The target is a KfrA N-terminal DNA-binding domain-containing protein from Pseudomonadota.

Target sequence: MTSKTDVLIPEGLHNYAKSRSSNFVTKLREEMMVIEGEIEHNEGLYPFNSGRLTKAELCRRAGVDDKTLQNPTHKSSTNKMVDDWLERVKRHVAQGRTVVRRAVTERAEHWKQEHDRIGNAYALSELEHNERMVELEKLKGENAKLKQEIDELREMLGHAEGKNIISIRPKGN

Starting minibinder: MSYREEYERLKREFEEYFREYERLQREVEDDDPFVFELLMKFRYYEREFRRLAREMERLLERRRRQ

Predicted structure:
Amino acid sequence: MTSKTDVLIPEGLHNYAKSRSSNFVTKLREEMMVIEGEIEHNEGLYPFNSGRLTKAELCRRAGVDDKTLQNPTHKSSTNKMVDDWLERVKRHVAQGRTVVRRAVTERAEHWKQEHDRIGNAYALSELEHNERMVELEKLKGENAKLKQEIDELREMLGHAEGKNIISIRPKGN
Amino acid sequence: MSYREEYERLKREFEEYFREYERLQREVEDDDPFVFELLMKFRYYEREFRRLAREMERLLERRRRQ
């Protein structure tokens, strides 16, 4: 007995079933595009569900029931499309992980070199600063010594002028 | 905090993060199914390296002006 693949369904009911099935696929495809964009913006990584992208995750995000993929209408068509998409995206994410890890290693080498460069610049700056501080203390000491010498000379001049002042008042009476 | 103490603190923080980064690099497999969290840690360390390098550079610039 051959299967009746052309079961007599009223035209309106057939169009309704086709529309519902088309909406299901449309929602999945739209969400696939959103997810691909998110991966692109996150350097090849899926940024949700702890990095796990599954059929259940796709369906949850698309607002559809993942059990619908097992219906006879979808099992060999839409479900295969989803499987193929997941395999492709999972390969892309795996390749992205390797590329990002390699790039991060290269950037870490850069930051290590920058750290060494800045450390060397700091060491040189420290030497220069210490040299300036030593010279400053030397100059402060010389200044204090010169100031003391000036004060001593001023006392000598005052003492000498006191001895040399000619009195203008006669003694004696 | 003295200028030298501030520099030594920044240097210690950088070296600590870099050691942890190297340890993480040795432990991560390329096809790890939980790569998202591991790459978030790599991105965190990169942000910290950049932040620390900028802070150290600003410290040097402040000293040149004095």

All structures and binding outcomes here are computed predictions, not experimental measurements.

The first variant puts tyrosine in place of binder Phe18, which rests against target Ala108 and Lys112, and asparagine in place of Arg63, which pairs with target Glu126 and lies along His129. The change is predicted to impair binding. No reliable pose emerges to explain why, and the starting design remains the current lead.

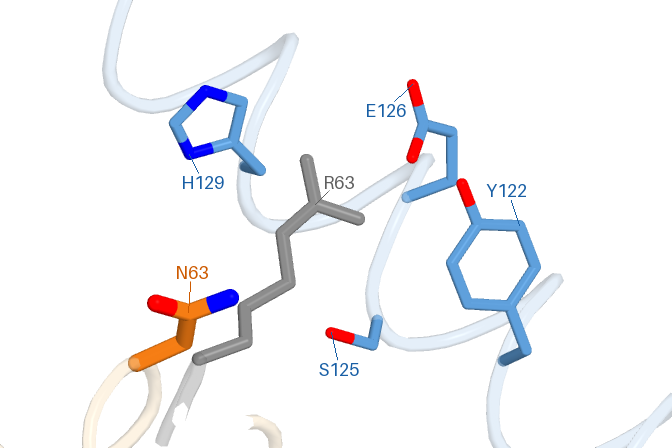
Asparagine in place of binder Arg63 near target Glu126 and His129, with the old side chain gray, the new one orange and target residues blue. These views use one predicted model apiece and draw its polar contacts as dashes; the description keeps to bonds found in a majority of the models.

Next, tyrosine replaces binder Phe36, which covers target loop residues Tyr46, Pro47, Ser50 and Gly51, and aspartate replaces Glu57, the partner of target Arg117. These mutations are expected to hurt. The pose is uncertain, though the shorter acid may struggle to reach the arginine.

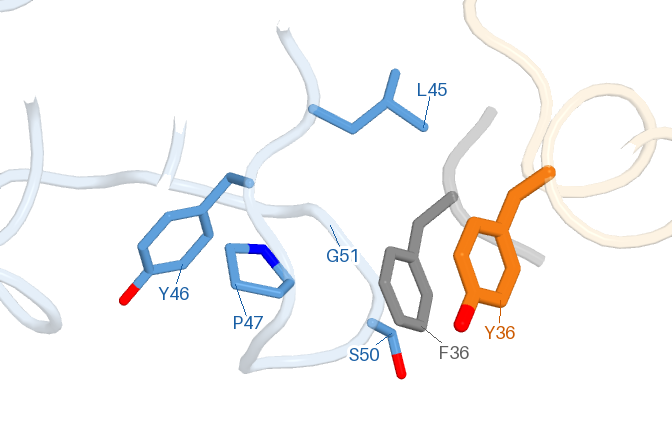
Tyrosine in place of binder Phe36 near target Tyr46, Pro47, Ser50 and Gly51.

Serine goes in place of Val35, a binder loop residue touching target Arg97. It is predicted to improve binding and becomes part of the current lead. The serine has no lasting target contact, but the pose shifts: binder Tyr3, Arg4 and Glu15 gain polar contacts with target Ser125, Glu126 and His115, respectively, while Asp30 loses its salt bridge to target Arg101. The benefit probably comes indirectly, from this reseating.

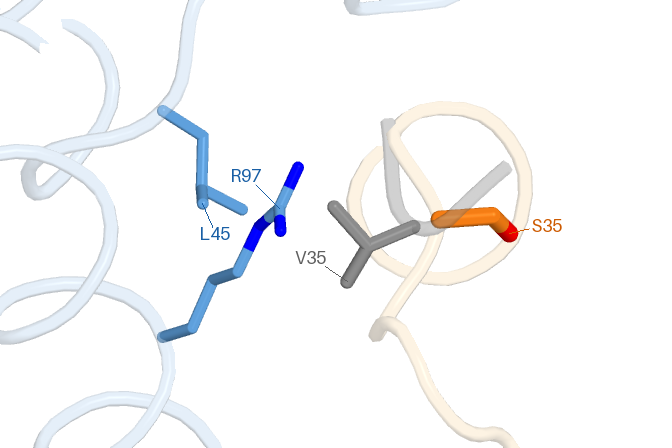
Serine in place of binder Val35 near target Leu45 and Arg97.

Tyrosine replaces both binder Glu15, hydrogen-bonded to target His115, and Glu46, bonded to target Arg107 and Trp111. Valine replaces Gln25, which meets target Val104 and Thr105. The variant is computed to be strongly unfavorable. It yields no dependable pose; stripping polar partners from the target helix is a plausible cause.

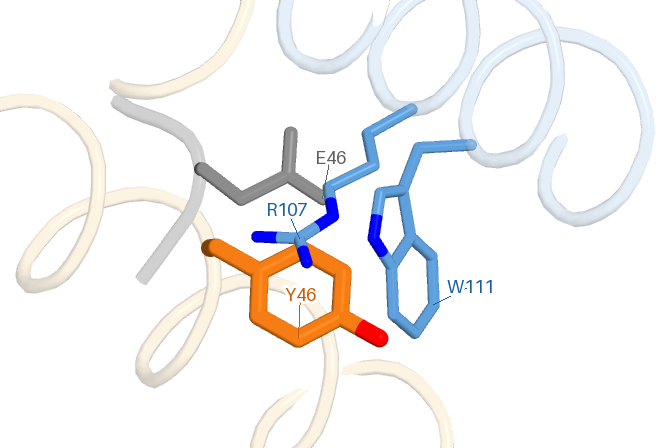
Tyrosine in place of binder Glu46 near target Arg107 and Trp111.

Valine takes the place of binder Asp32, which has no stable target contact; tryptophan that of Phe42, against target Val104; and threonine that of Arg63, bonded to target Glu126 and His129. Predicted binding is essentially unchanged, and the current lead stays. Val32 gains a backbone hydrogen bond to target Arg97 and Trp42 extends to target Ala103, perhaps offsetting Thr63, which only grazes target Ser125.

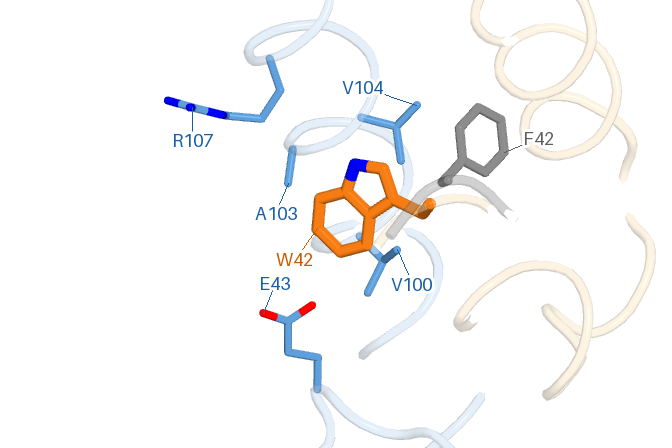
Tryptophan in place of binder Phe42 near target Ala103, Val104 and Arg107.

Arginine in place of binder Glu8, which just brushes target Tyr122, is computed to be neutral and is not retained. The arginine finds no regular partner, suggesting that this position is too peripheral for its charge to matter.

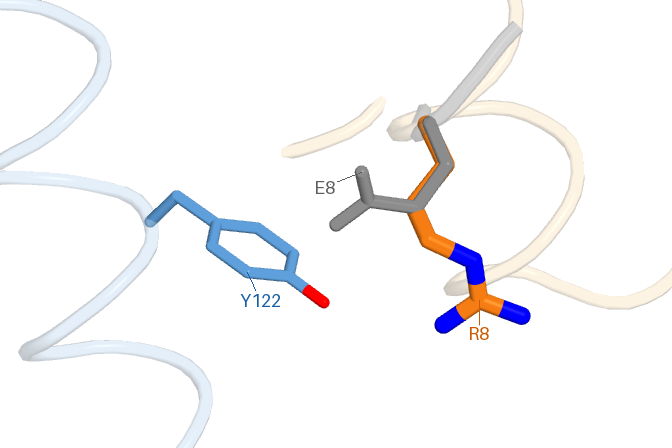
Arginine in place of binder Glu8 near target Tyr122.

Leucine replaces binder Phe36, now against target Tyr46 and Pro47, and alanine replaces Leu60, against target Ala121 and Tyr122. The pair is expected to make little difference and is set aside. Leu36 meets target Asn42 instead, and Ala60 still reaches target Tyr122, so smaller nonpolar groups seem tolerable at these sites.

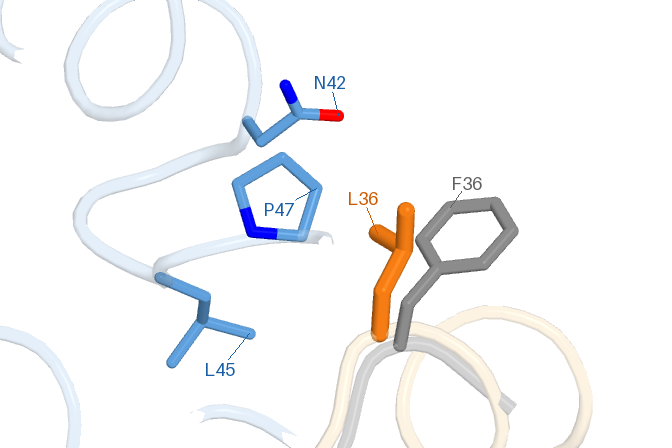
Leucine in place of binder Phe36 near target Asn42, Leu45 and Pro47.

Another variant has isoleucine in place of binder Tyr3, which contacts target Tyr122 and Ser125; glutamate in place of Asp31, which has no settled partner; and serine in place of Phe42, against target Val104. Predicted binding holds level, leaving the current lead in place. Ile3 and Ser42 retain only marginal contact, but Glu31 gains a backbone hydrogen bond to target Arg101. Neither aromatic ring appears indispensable.

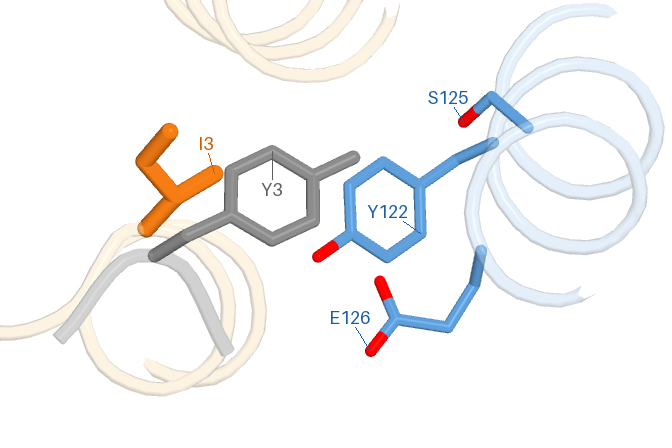
Isoleucine in place of binder Tyr3 near target Tyr122, Ser125 and Glu126.

Isoleucine replaces binder Val28, which leans on target Arg101, and phenylalanine replaces loop residue Pro33, in slight contact with target Arg97. Together they are expected to help, and both enter the current lead. Ile28 adds a backbone hydrogen bond to target Arg101 and reaches Val104, whereas Phe33 has no consistent target contact. Better nonpolar coverage or altered loop geometry could be responsible.

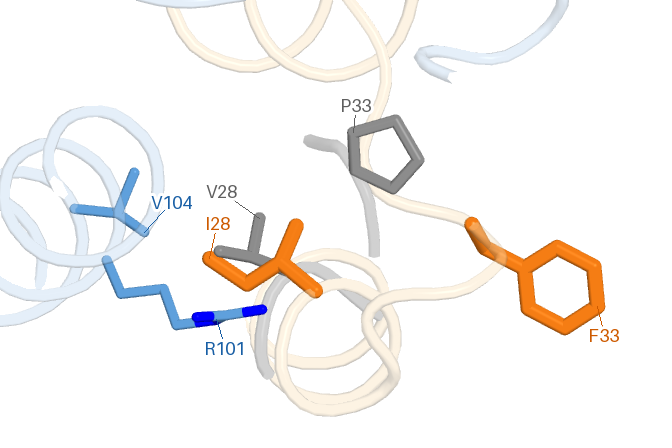
Isoleucine in place of binder Val28 and phenylalanine in place of Pro33, with target Arg101 and Val104.

Tryptophan goes in place of binder Phe18, against target Ala108 and Lys112; proline in place of Asp31, now paired with target Arg101; and tyrosine in place of Phe36, against target Asn42 and Pro47. This combination is predicted to impair binding. Trp18 reaches target Trp111, but binder Phe14 loses that contact, and Pro31 gives up the salt bridge. Tyr36 keeps the same neighbors. Crowding or the lost charge pair may explain the result.

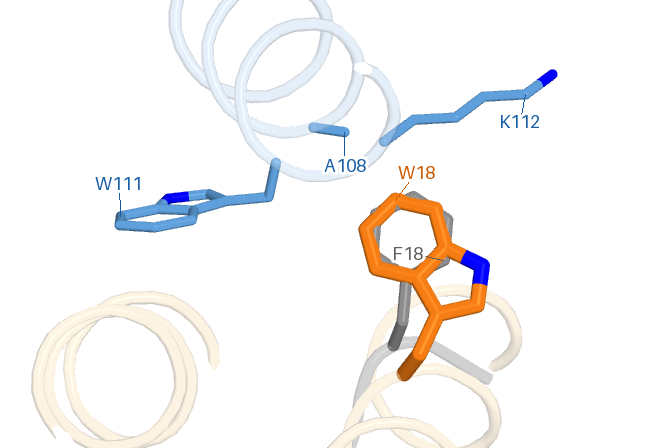
Tryptophan in place of binder Phe18 near target Ala108, Trp111 and Lys112.

Glutamate replaces binder Gln25, which contacts target Val104 and Thr105, and aspartate replaces Arg63, hydrogen-bonded to target His129. The outcome is computed to be unfavorable. Glu25 preserves its contacts, while Asp63 bonds to target Ser125 instead. The cost may lie in putting charge against a valine, or an acid near target Glu126.

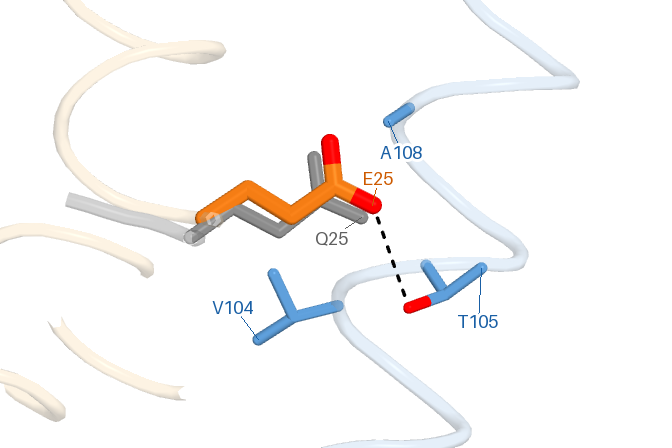
Glutamate in place of binder Gln25 near target Val104, Thr105 and Ala108.

Methionine in place of binder Glu29, at the fringe of target Arg101, is expected neither to help nor to hurt, and is not kept. It lies more fully against the arginine, but binder Tyr21 trades target Val104 for Trp111, so gains and losses may cancel.

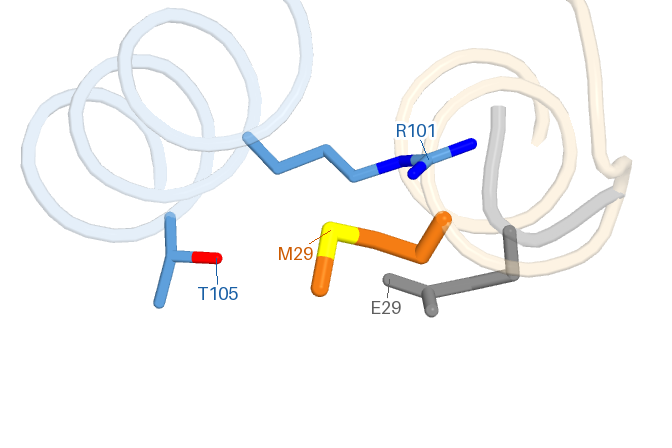
Methionine in place of binder Glu29 near target Arg101 and Thr105.

Tyrosine replaces binder Phe18, against target Ala108 and Lys112. Leucine replaces both Phe34, against target Leu45, Arg97 and Val100, and Phe49, against target Trp111. The variant is predicted to improve binding and becomes the current lead. Tyr18 spans target Trp111, Lys112 and His115; Leu34 trades target Leu45 for Arg101; and Leu49 stays on target Trp111. Binder Phe14 also reaches target Ile118. The smaller leucines may let the helices settle together, though no mutation can be credited alone. Tyr18 also appeared in the unfavorable first variant, so its companions evidently matter.

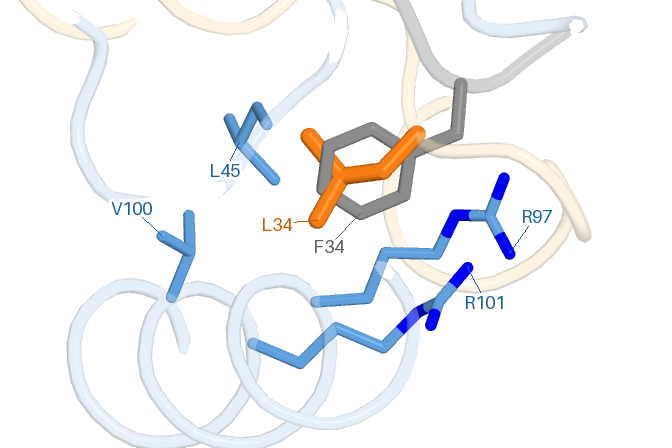
Leucine in place of binder Phe34 near target Leu45, Arg97, Val100 and Arg101.

Valine takes the place of binder Tyr21, which covers target Ala108 and Trp111, and tryptophan that of Phe42, against target Val104 and Arg107. These mutations are expected to hurt. Val21 scarcely reaches target Ala108, while Trp42 adds target Ala103. Since Trp42 was tolerated in an earlier combination, losing the tyrosine ring is the likelier cause.

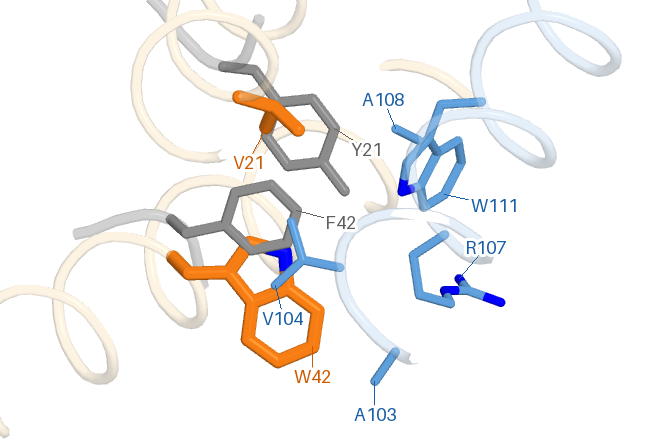
Valine in place of binder Tyr21 and tryptophan in place of Phe42, with target Ala103, Val104, Arg107, Ala108 and Trp111.

Glutamine replaces both binder Tyr18, spanning target Trp111, Lys112 and His115, and Leu39, against target Val100. Valine replaces Phe33, which now contacts target Gly51, Arg52 and Arg97. The set is computed to be unfavorable. Gln18 only skims its neighbors, Val33 disengages, and Gln39 turns to target Leu45. Reduced nonpolar coverage probably accounts for the decline.

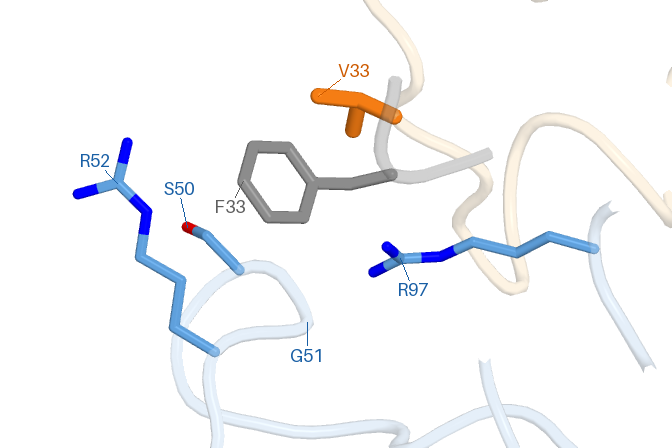
Valine in place of binder Phe33 near target Gly51, Arg52 and Arg97.

Arginine goes in place of binder Lys11, against target Ile118, and aspartate in place of Glu15, hydrogen-bonded to target His115. Predicted binding is about the same, so the current lead stands. Both new residues bond to the histidine, but Arg11 and binder Phe14 no longer touch target Ile118, apparently an even exchange of packing for polar contact.

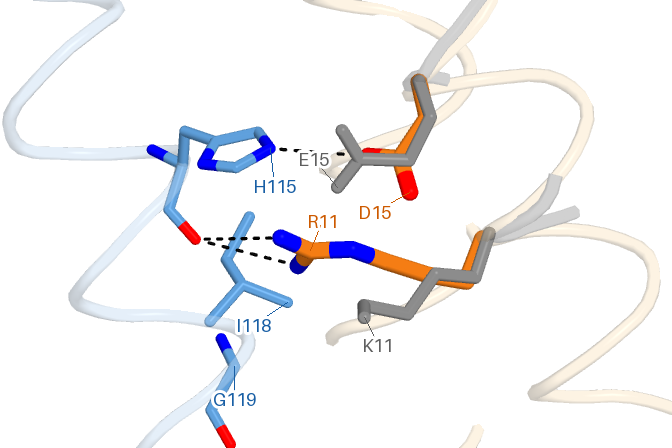
Arginine in place of binder Lys11 and aspartate in place of Glu15, with target His115 and Ile118.

Threonine replaces binder Leu49 and proline replaces Arg50; both old residues flank target Trp111, with the arginine also near the like charge of target Arg107. The variant is predicted to impair binding severely. Both new residues still touch the tryptophan, but binder Glu46 loses its hydrogen bond to it. Proline lacks a backbone amide hydrogen and threonine is a poor helix former, so distortion of the binder's second helix is likely.

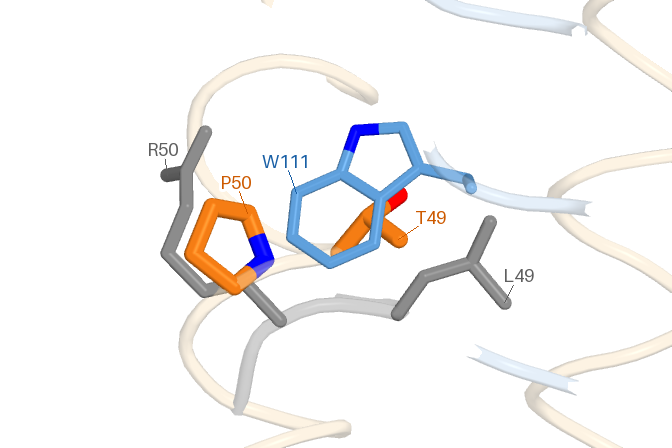
Threonine in place of binder Leu49 and proline in place of Arg50, beside target Trp111.

Lysine takes the place of binder Tyr18, against target Trp111, Lys112 and His115; isoleucine that of Leu34, against target Arg97, Val100 and Arg101; and alanine that of Arg43, paired with target Glu43. The change is expected to hurt. Lys18 loses target Trp111 and brings positive charge beside target Lys112, Ile34 loses target Arg101, and Ala43 cannot form the salt bridge. Any of these could contribute.

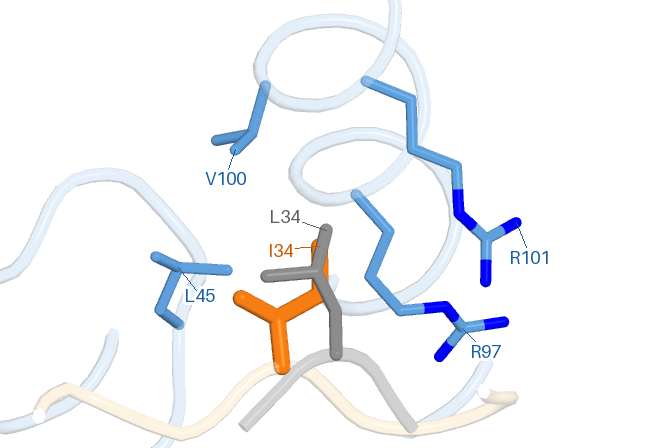
Isoleucine in place of binder Leu34 near target Arg97, Val100 and Arg101.

The best design overall is therefore the current lead, carrying Tyr18, Ile28, Phe33, Leu34, Ser35 and Leu49. It is predicted to bind far better than the starting design, with a confidently modelled interface.

Final sequence: MSYREEYERLKREFEEYYREYERLQREIEDDDFLSFELLMKFRYYERELRRLAREMERLLERRRRQ

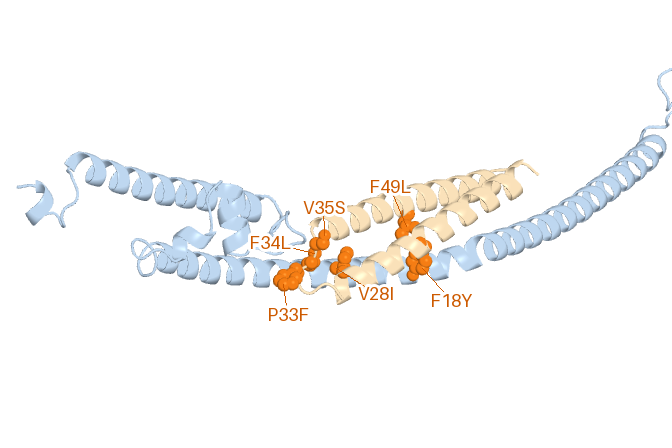
The final complex, with the target pale blue, the binder pale orange and side chains that differ from the start as orange spheres.

The predictions favor a binder whose two helices enclose target Trp111 and cover the nonpolar stretch from Val100 to Tyr122, although most evidence comes from combined mutations. On the binder, this means aromatic rings at 14, 18 and 21, leucine at 49, isoleucine at 28 against target Val104, and a nonpolar residue at 39. In the binder's loop, the favored combination is Phe33 and Leu34 around target Arg97, followed by Ser35, the only mutation predicted to help on its own.

The favored polar arrangement pairs binder Glu46 with target Arg107 and Trp111, an acid at binder position 15 with target His115, binder Glu57 with target Arg117, and binder Arg43 with target Glu43. Neutral glutamine is preferred at binder position 25, while positions 3, 8, 29, 42 and 60 appear more forgiving. The predictions argue against combinations that strip these polar contacts, remove the rings at binder positions 18 or 21, enlarge 18 to tryptophan, place an acid near target Glu126, or put proline inside the second helix.